The target was a DUF2442 domain-containing protein from Pseudomonadota, or possibly one domain of it, and the binder was a 121-residue nanobody.

Target sequence: MYWDVKVVKPLSDYRIYVEVEDGRKGVFDMKPYLDRGIFRELKDVHYFNQVGIVFGAVTWPNEQDIAPETLLEEMRPLESVAT

Starting nanobody: QVQLQESGGGLVQAGGSLRLSCAASGRGFIPPSMGWYRQAPGKERELVATISRKGLPFYADSVRGRFTIARDNAKNTVYLQMNSLNPEDTAVYYCNARVRDYSTRRAGYYWGQGTQVTVSS

Structure prediction before any mutation:
Amino acid sequence: MYWDVKVVKPLSDYRIYVEVEDGRKGVFDMKPYLDRGIFRELKDVHYFNQVGIVFGAVTWPNEQDIAPETLLEEMRPLESVAT
Amino acid sequence: QVQLQESGGGLVQAGGSLRLSCAASGRGFIPPSMGWYRQAPGKERELVATISRKGLPFYADSVRGRFTIARDNAKNTVYLQMNSLNPEDTAVYYCNARVRDYSTRRAGYYWGQGTQVTVSS
């Protein structure tokens, strides 16, 4: 089973919207991680907004990444709401 | 192809500690994101901890503060230090690796065979 991310969008307040290939959608809050090593760079909102997808994982340009399994475990699900 | 070798499971009394290891190998190997899952009898497999390629750790609420995940990229090995174990931690623990597959531009997912952890009261 593959939990690759197919859509990521930056939101306000250091959150990201994600859609997984299996159809699950949610919002993940990056604030708890902004003080950890290379993830400190994400505090710059301009840089935070450059979030993308590399090999199915949420990834910022300097290779800060989140495993899709972690996103699924911790994100706040958005059931039938169009986003 | 990636191969995962788990070790470190066993029998321990409640309150005790164990350290699990998972070594990853494969030709042309790029360090993966790795994690630990567990499955107790009659339950679904559940996430215990993950660590991303660049070292971002995550822990399930049931183990936060007691378990620590760490990686040694030189050895392509991930460790799960389990402290303050209780009987509810009894399960088969599985190592997982999520590896970039450059031919498909997607992830490949690899699992170990599992290692039994048994916590007696």
């Amino acid at each position: 089973m593959y939990w690759d991310v197919k859509v990521v969008k930056p939101l306000s307040d250091y959150r990201i919207y994600v859609e997984v290939e299996d159809g699950r959608k949610g919002v993940f809050d990056m604030k708890p991680y902004l003080d950890r090593g290379i993830f400190r760079e994400l505090k710059d909102v301009h840089y935070f907004n450059q979030v993308g997808i590399v090999f199915g994982a949420v990834t910022w340009p300097n290779e800060q990444d989140i495993a899709p399994e972690t996103l699924l475990e911790e994100m706040r699900p958005l059931e039938s709401v169009a986003t | 192809q990636v191969q995962l070798q788990e070790s470190g499971g066993g029998l321990v009394q409640a309150g005790g500690s164990l350290r699990l290891s998972c070594a990853a190998s494969g030709r042309g190997f790029i360090p993966p994101s790795m994690g630990w899952y567990r499955q107790a009898p009659g339950k679904e497999r559940e996430l215990v901890a993950t660590i991303s390629r660049k070292g971002l750790p995550f822990y399930a609420d049931s183990v936060r503060g007691r378990f620590t995940i760490a990686r040694d990229n030189a050895k392509n090995t991930v460790y799960l230090q389990m402290n303050s174990l209780n009987p509810e931690d009894t399960a088969v623990y599985y190592c997982n690796a999520r590896v970039r597959d450059y031919s498909t531009r997607r992830a490949g997912y690899y699992w170990g065979q599992g290692t039994q952890v048994t916590v007696s009261s």

Numbering runs sequentially along each chain and follows no antibody scheme. The site on the target combined acidic residues (Asp4, Glu21, Glu63, Asp65 and the helical Glu69, Glu73 and Glu74) with nonpolar ones, including Trp3, Tyr33, Ile38, Phe39, Phe55 and Ala67. The nanobody's CDR2 lay across the target's helices and the loop around Asp65, while CDR3 faced the target's N-terminus and Phe55. All the structures and binding effects described here were computed, and none was measured. Each candidate was compared with the parent, meaning the best design up to that point.

The first candidate carried Ser33Pro in CDR1, where the serine only grazed target Ala67. Predicted affinity fell. The variant could not be placed on the target with confidence, so there were no contacts to interpret. Proline removes both the hydroxyl and the backbone NH, and may have been a poor fit for this part of the loop.

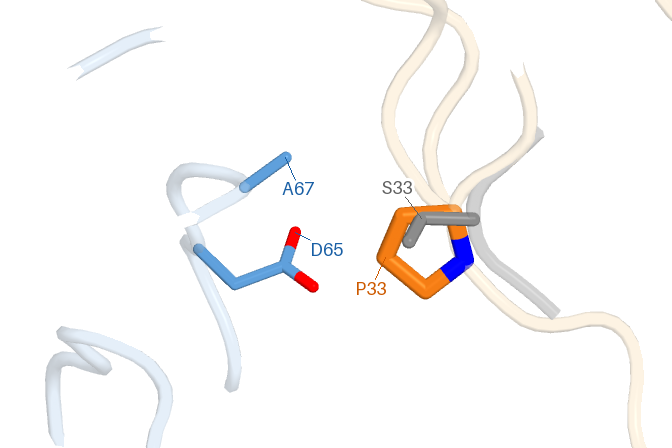
Ser33Pro laid onto the parent's pose near target Asp65 and Ala67, with the old side chain gray, the new one orange and target residues blue. In every panel, a dashed line is a polar contact in that particular model; the text follows the consensus of the predictions, so the two can differ.

Tyr109Phe changed a CDR3 tyrosine that rested against target Tyr2 and Trp3 and hydrogen-bonded to target Asp4. The modelled interaction got weaker, and no reliable binding mode emerged. Since phenylalanine lacks only the hydroxyl, the ring alone was apparently not enough beside this partly polar stretch.

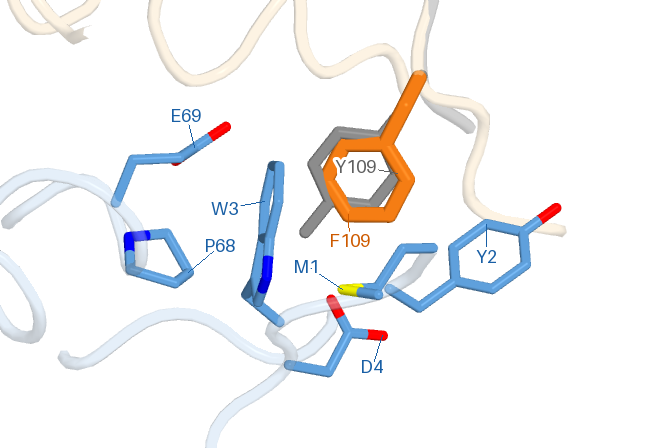
Tyr109Phe laid onto the parent's pose, with target Tyr2, Trp3, Asp4 and Glu69.

Arg106Trp replaced a CDR3 arginine that formed salt bridges with target Asp4 and Glu21. This candidate was expected to be a weaker binder, and its placement was uncertain. A rigid, neutral indole cannot pair with carboxylates as arginine does, which was the likely cost.

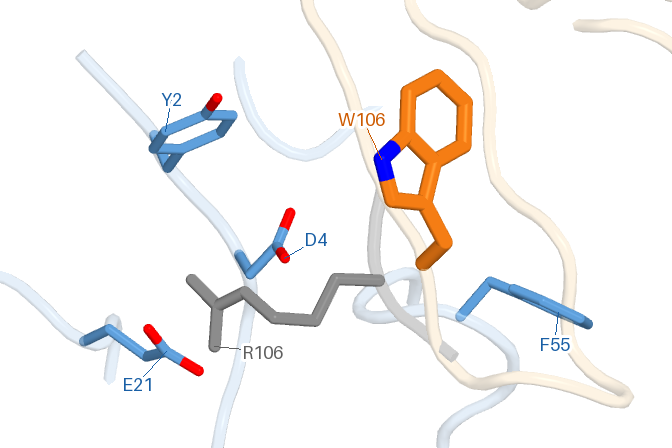
Arg106Trp laid onto the parent's pose, with target Tyr2, Asp4, Glu21 and Phe55.

Pro32Leu altered a CDR1 proline that had no consistent contact with the target. Predicted affinity rose sharply. The leucine itself only brushed target Phe55, but CDR2 settled differently: Ser52 now met target Ile66, and Lys54 reached target Phe39 and made a backbone hydrogen bond to target Asp65. Binder Thr50 lost its hydrogen bond to target Thr70. The benefit was probably in part indirect, with leucine letting the loops seat more closely. This candidate became the parent.

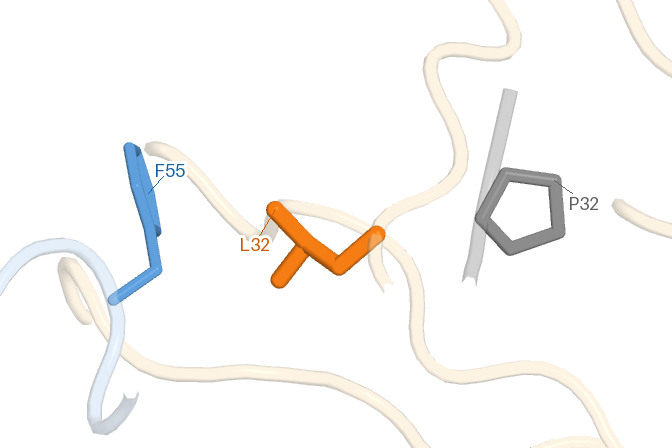
Pro32Leu beside target Phe55.

In CDR2, Lys54Pro took out a lysine that lay against target Ile38 and Phe39, formed a salt bridge with Glu63 and bonded through its backbone to Asp65. The modelled interaction became much weaker. Proline kept the nonpolar contacts but neither polar one. Nearby, binder Ser52 lost its hold on target Asp65 and Ile66, and binder Pro57 left target Arg36. The position seemed to need a positive tip and a backbone NH, although this mutation could not separate the two.

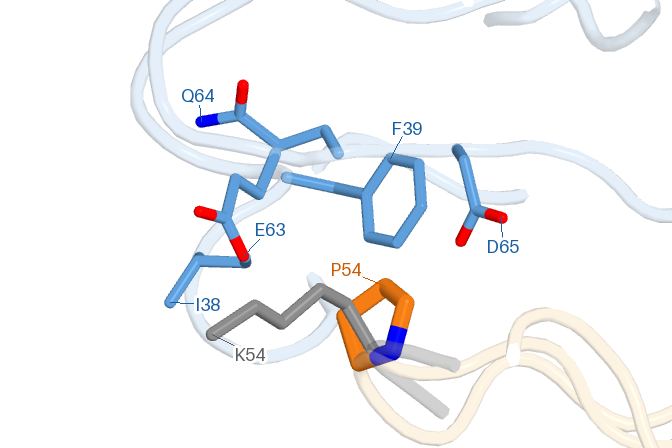
Lys54Pro among target Ile38, Phe39, Glu63, Gln64 and Asp65.

Arg105Leu concerned a CDR3 arginine that, in the parent, just skimmed target Phe55. Predicted affinity dropped steeply. The leucine found no lasting contact and the pose shifted, separating binder Ser33 from target Ala67 and binder Ser52 from target Ile66 and the Asp65 backbone. So slight an original contact did not explain the loss; the arginine may have supported the loop's shape or its attraction to an acidic surface.

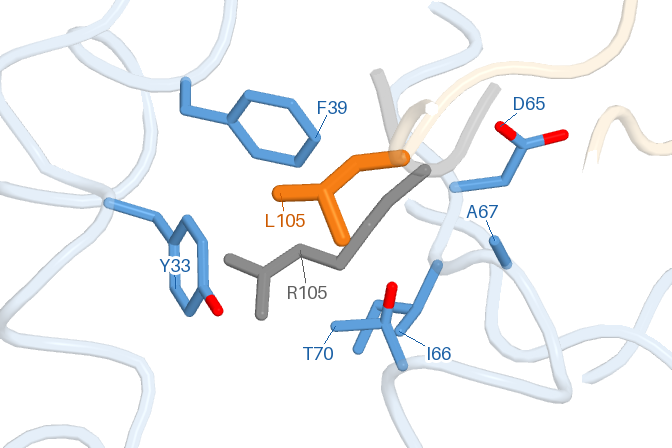
Arg105Leu with the parent laid onto the new pose, showing target Tyr33, Phe39, Asp65, Ala67 and Thr70.

Tyr109Pro was tried on a parent whose tyrosine made only light contact with target Trp3 and Asp4. The result was expected to be a far weaker binder. Proline merely grazed target Met1, and although binder Ser52 gained target Ala67, Lys54 came off target Phe39 and Tyr102 off target Phe55. Removing the phenol and constraining the backbone probably both unsettled CDR3.

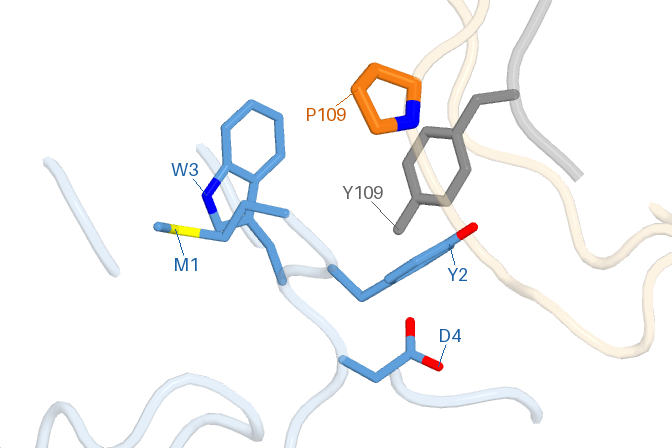
Tyr109Pro beside target Met1, Tyr2, Trp3 and Asp4.

Ala107Gly removed the methyl group from a CDR3 residue in glancing contact with target Asp4 and Phe55. The modelled interaction weakened. Glycine just reached target Tyr2, while binder Ser33 gained a hydrogen bond to target Glu69 and Ser52 a contact with target Ala67. Against that, binder Lys54 lost target Ile38 and Phe39, and Tyr102 lost target Phe55. A more flexible CDR3 may have held the pose less well.

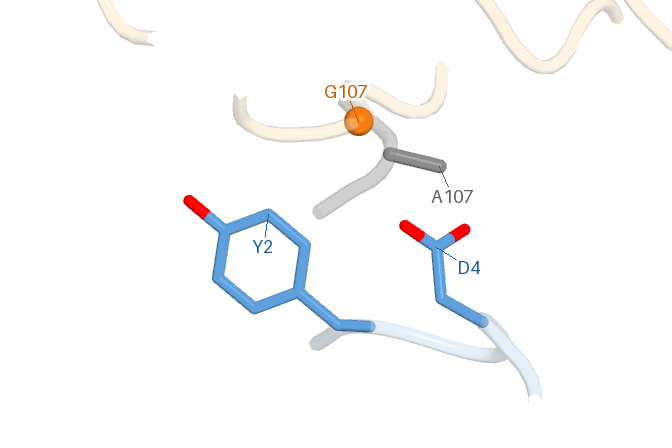
Ala107Gly with the parent laid onto the new pose, near target Tyr2 and Asp4.

Ser33Thr added a methyl group to a serine that now sat against target Ala67. Predicted affinity fell a long way. Threonine kept that contact, and the only loss was between binder Ser52 and target Ile66, which hardly accounted for the size of the effect. Taken with the proline result, it suggested little tolerance for added bulk close to the backbone.

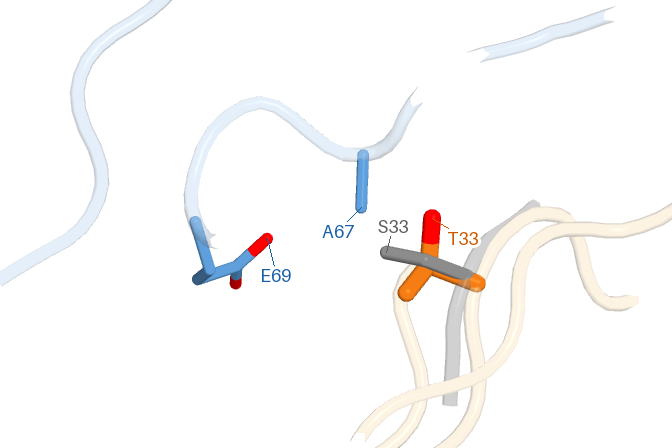
Ser33Thr next to target Ala67 and Glu69.

Phe58Leu exchanged the CDR2 ring that lay along target Thr70, Glu73 and Glu74. The modelled interaction got much weaker. Leucine still touched all of these and reached target Glu69 too, so the contacts alone gave no explanation. A broad, flat ring presumably covered the helix face better than a branched chain.

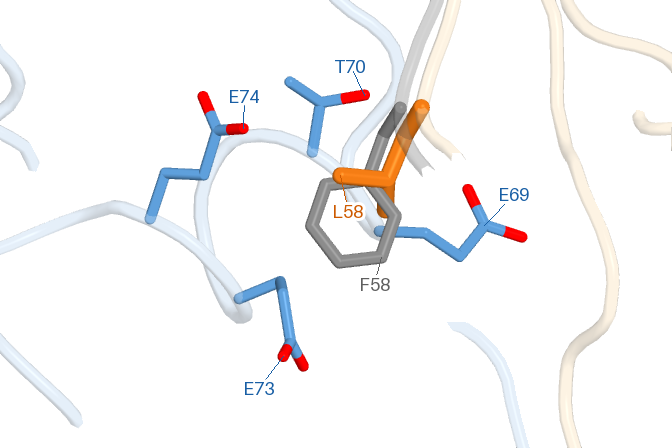
Phe58Leu against target Glu69, Thr70, Glu73 and Glu74.

Tyr109Ala cut back the tyrosine that brushed target Trp3 and Asp4. A weaker binder was predicted. Alanine had no persistent partner, and binder Lys54 and Tyr102 again lost target Phe39 and Phe55, respectively. New contacts from binder Ser33, Ser52 and Lys54 to target Glu69, Ala67 and Asp65 did not compensate. All three substitutions at this position pointed to the intact phenol helping to locate CDR3.

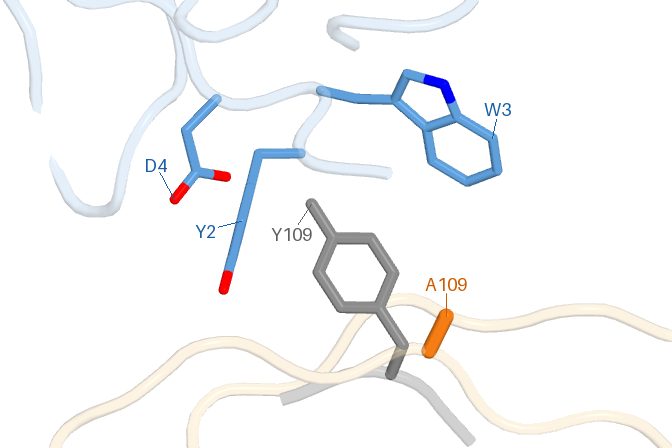
Tyr109Ala near target Tyr2, Trp3 and Asp4.

Phe58Asn put a small amide in place of the ring covering target Thr70, Glu73 and Glu74. Predicted affinity fell heavily, and the model gave no dependable pose. Neither a polar nor an aliphatic replacement had served, which supported the idea that the aromatic surface mattered.

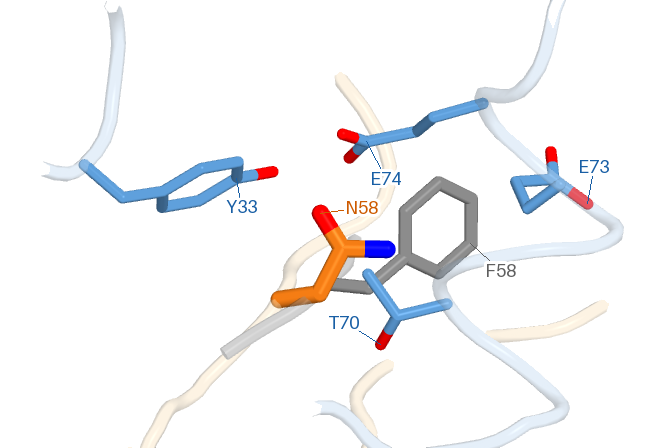
Phe58Asn with target Tyr33, Thr70, Glu73 and Glu74.

Arg106Met changed the arginine whose salt bridge in this parent was to target Glu21. The candidate was expected to bind much more weakly and could not be positioned reliably. Methionine is long and flexible but uncharged, so reach alone did not seem to be what this acidic patch required.

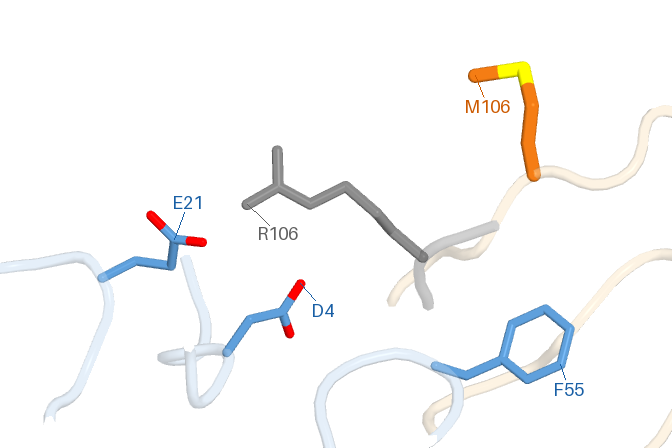
Arg106Met laid onto the parent's pose, with target Asp4, Glu21 and Phe55.

Ser33Asp introduced a carboxylate where the serine met target Ala67. The modelled interaction weakened greatly. Aspartate still touched Ala67, but the pose moved, breaking binder Ser52's bond to the target Asp65 backbone and pulling binder Lys54 off target Ile38 and Phe39. Like the other replacements here it was larger than serine, and repulsion from target Glu69 may have added to the penalty.

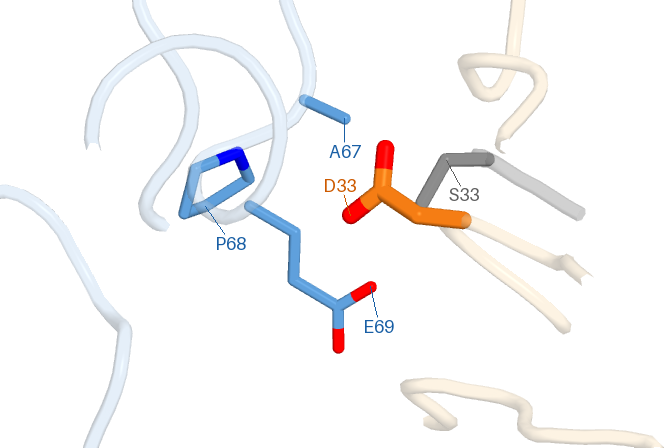
Ser33Asp beside target Ala67, Pro68 and Glu69.

Leu56Ile moved the branch point of a CDR2 side chain nestled against target Tyr33 and Phe39. Predicted affinity went down. Isoleucine kept both partners and added target Ile66, and binder Lys54 gained contact with target Asp65, but binder Ser33 lost target Ala67. These changes gave no clear cause; perhaps branching nearer the backbone fitted the hydrophobic patch less comfortably.

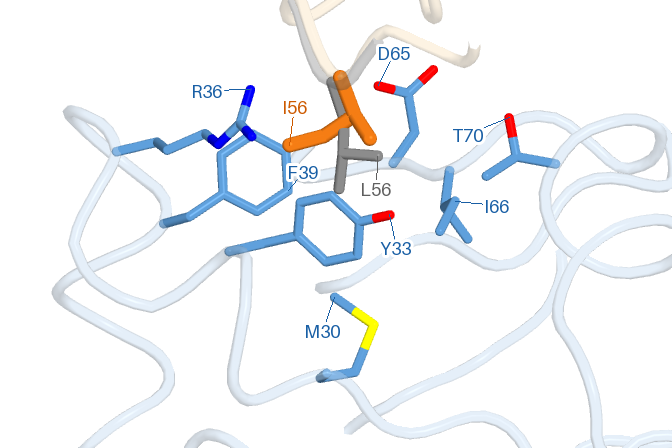
Leu56Ile among target Met30, Tyr33, Phe39 and Ile66.

Arg106Ile set a short, branched hydrocarbon where the arginine paired with target Glu21. A much weaker binder was expected. Isoleucine made no stable contact, binder Lys54 left target Ile38 and Phe39, and Ser52 lost its bond to the target Asp65 backbone. The binder picked up contacts with target Asp65, Ala67 and Glu69, but these apparently could not replace the charge pair.

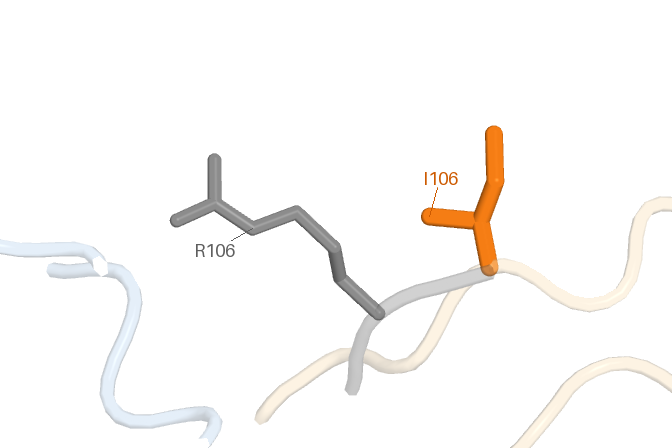
Arg106Ile with the parent laid onto the new pose and no target residue close enough to be drawn.

Arg106His offered a polar ring in place of that same salt bridge to target Glu21. The modelled interaction got weaker. Histidine did not engage the target consistently. Binder Ser33 and Thr50 reached target Glu69 and Ser52 reached Ala67, while binder Lys54 lost target Phe39 and Tyr102 lost Phe55. Being shorter and mostly neutral, histidine probably shared the other replacements' inability to deliver a positive charge.

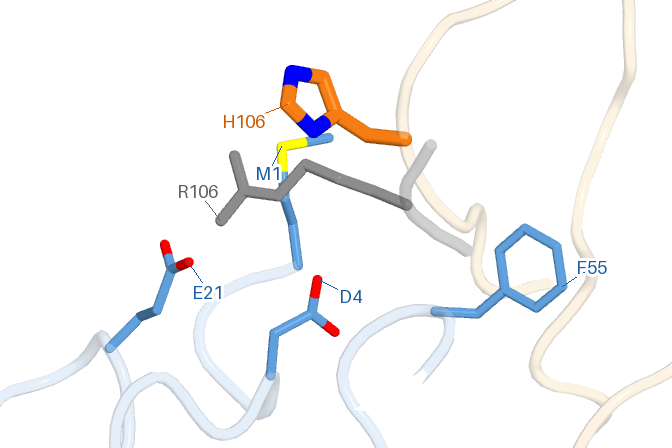
Arg106His with target Met1, Asp4, Glu21 and Phe55.

Leu32Ile revisited the CDR1 leucine that lightly touched target Phe55. Predicted affinity declined. Isoleucine actually made fuller contact with Phe55, yet binder Arg98 lost its hydrogen bond to that residue's backbone, and binder Lys54 traded target Phe39 for closer contact with Asp65. With leucine favored over both proline and isoleucine, the position may have preferred a side chain that left its backbone uncrowded.

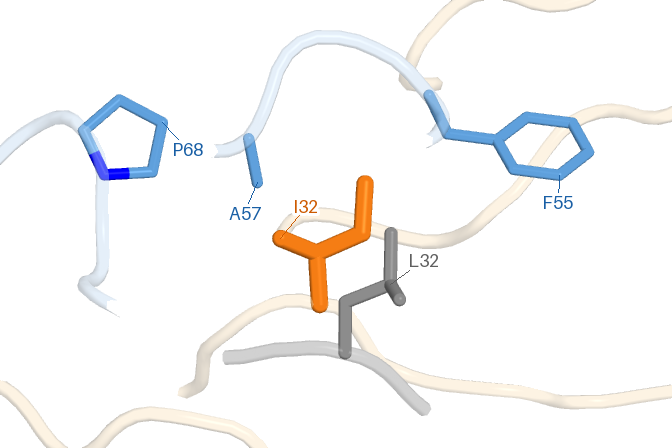
Leu32Ile near target Phe55, Ala57 and Pro68.

Thr50Val swapped hydroxyl for methyl in a CDR2 residue that only skirted target Ala67, Glu69 and Thr70. The modelled interaction got stronger. Valine sat firmly against Ala67 and Glu69, and binder Tyr109 gained a hydrogen bond to the target Trp3 backbone. The threonine had already lost its bond to Thr70 in this parent, so a nonpolar group of the same shape was probably easier to bury. The mutation was kept.

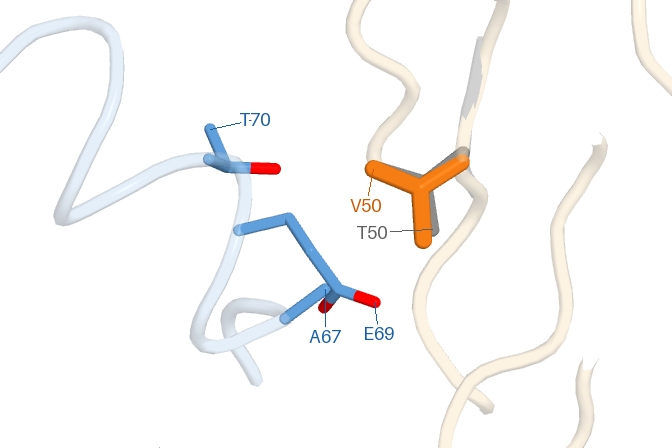
Thr50Val against target Ala67, Glu69 and Thr70.

The best design overall was therefore Pro32Leu + Thr50Val, expected to be a far stronger binder than the starting nanobody, with a confidently modelled interface.

Final nanobody: QVQLQESGGGLVQAGGSLRLSCAASGRGFIPLSMGWYRQAPGKERELVAVISRKGLPFYADSVRGRFTIARDNAKNTVYLQMNSLNPEDTAVYYCNARVRDYSTRRAGYYWGQGTQVTVSS

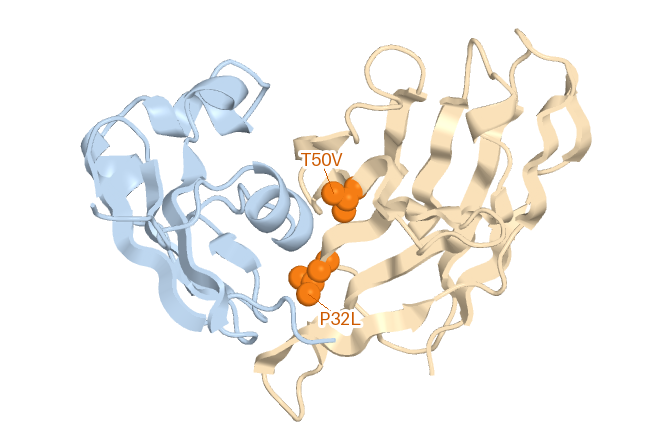
The whole final complex, with the target pale blue, the binder pale orange and the side chains that differ from the start as orange spheres.

For this target, the predictions favored a binder with long, positive side chains facing the acidic residues: Arg106 to target Glu21, and Lys54 to target Glu63, with its backbone free to bond to Asp65. Binder Arg98, paired with target Asp4, and Ser52, bonded to target Asp65, belonged to the same polar network but were never varied. Aromatic residues were favored at two places, Phe58 on the target helix carrying Thr70, Glu73 and Glu74, and Tyr109, hydroxyl included, beside target Trp3 and Asp4.

The nonpolar contacts appeared to depend on shape. The predictions preferred binder Leu32 at target Phe55 and Leu56 at target Tyr33 and Phe39, in both cases over isoleucine, along with Val50 and a small Ser33 at target Ala67. They argued against proline at binder positions 32, 33, 54 and 109, glycine at 107, added bulk or negative charge at 33, and uncharged replacements for Arg105 or Arg106. Extra contacts around target Ala67 and Glu69 did not raise predicted affinity when they came with a looser hold on target Phe39 or Phe55.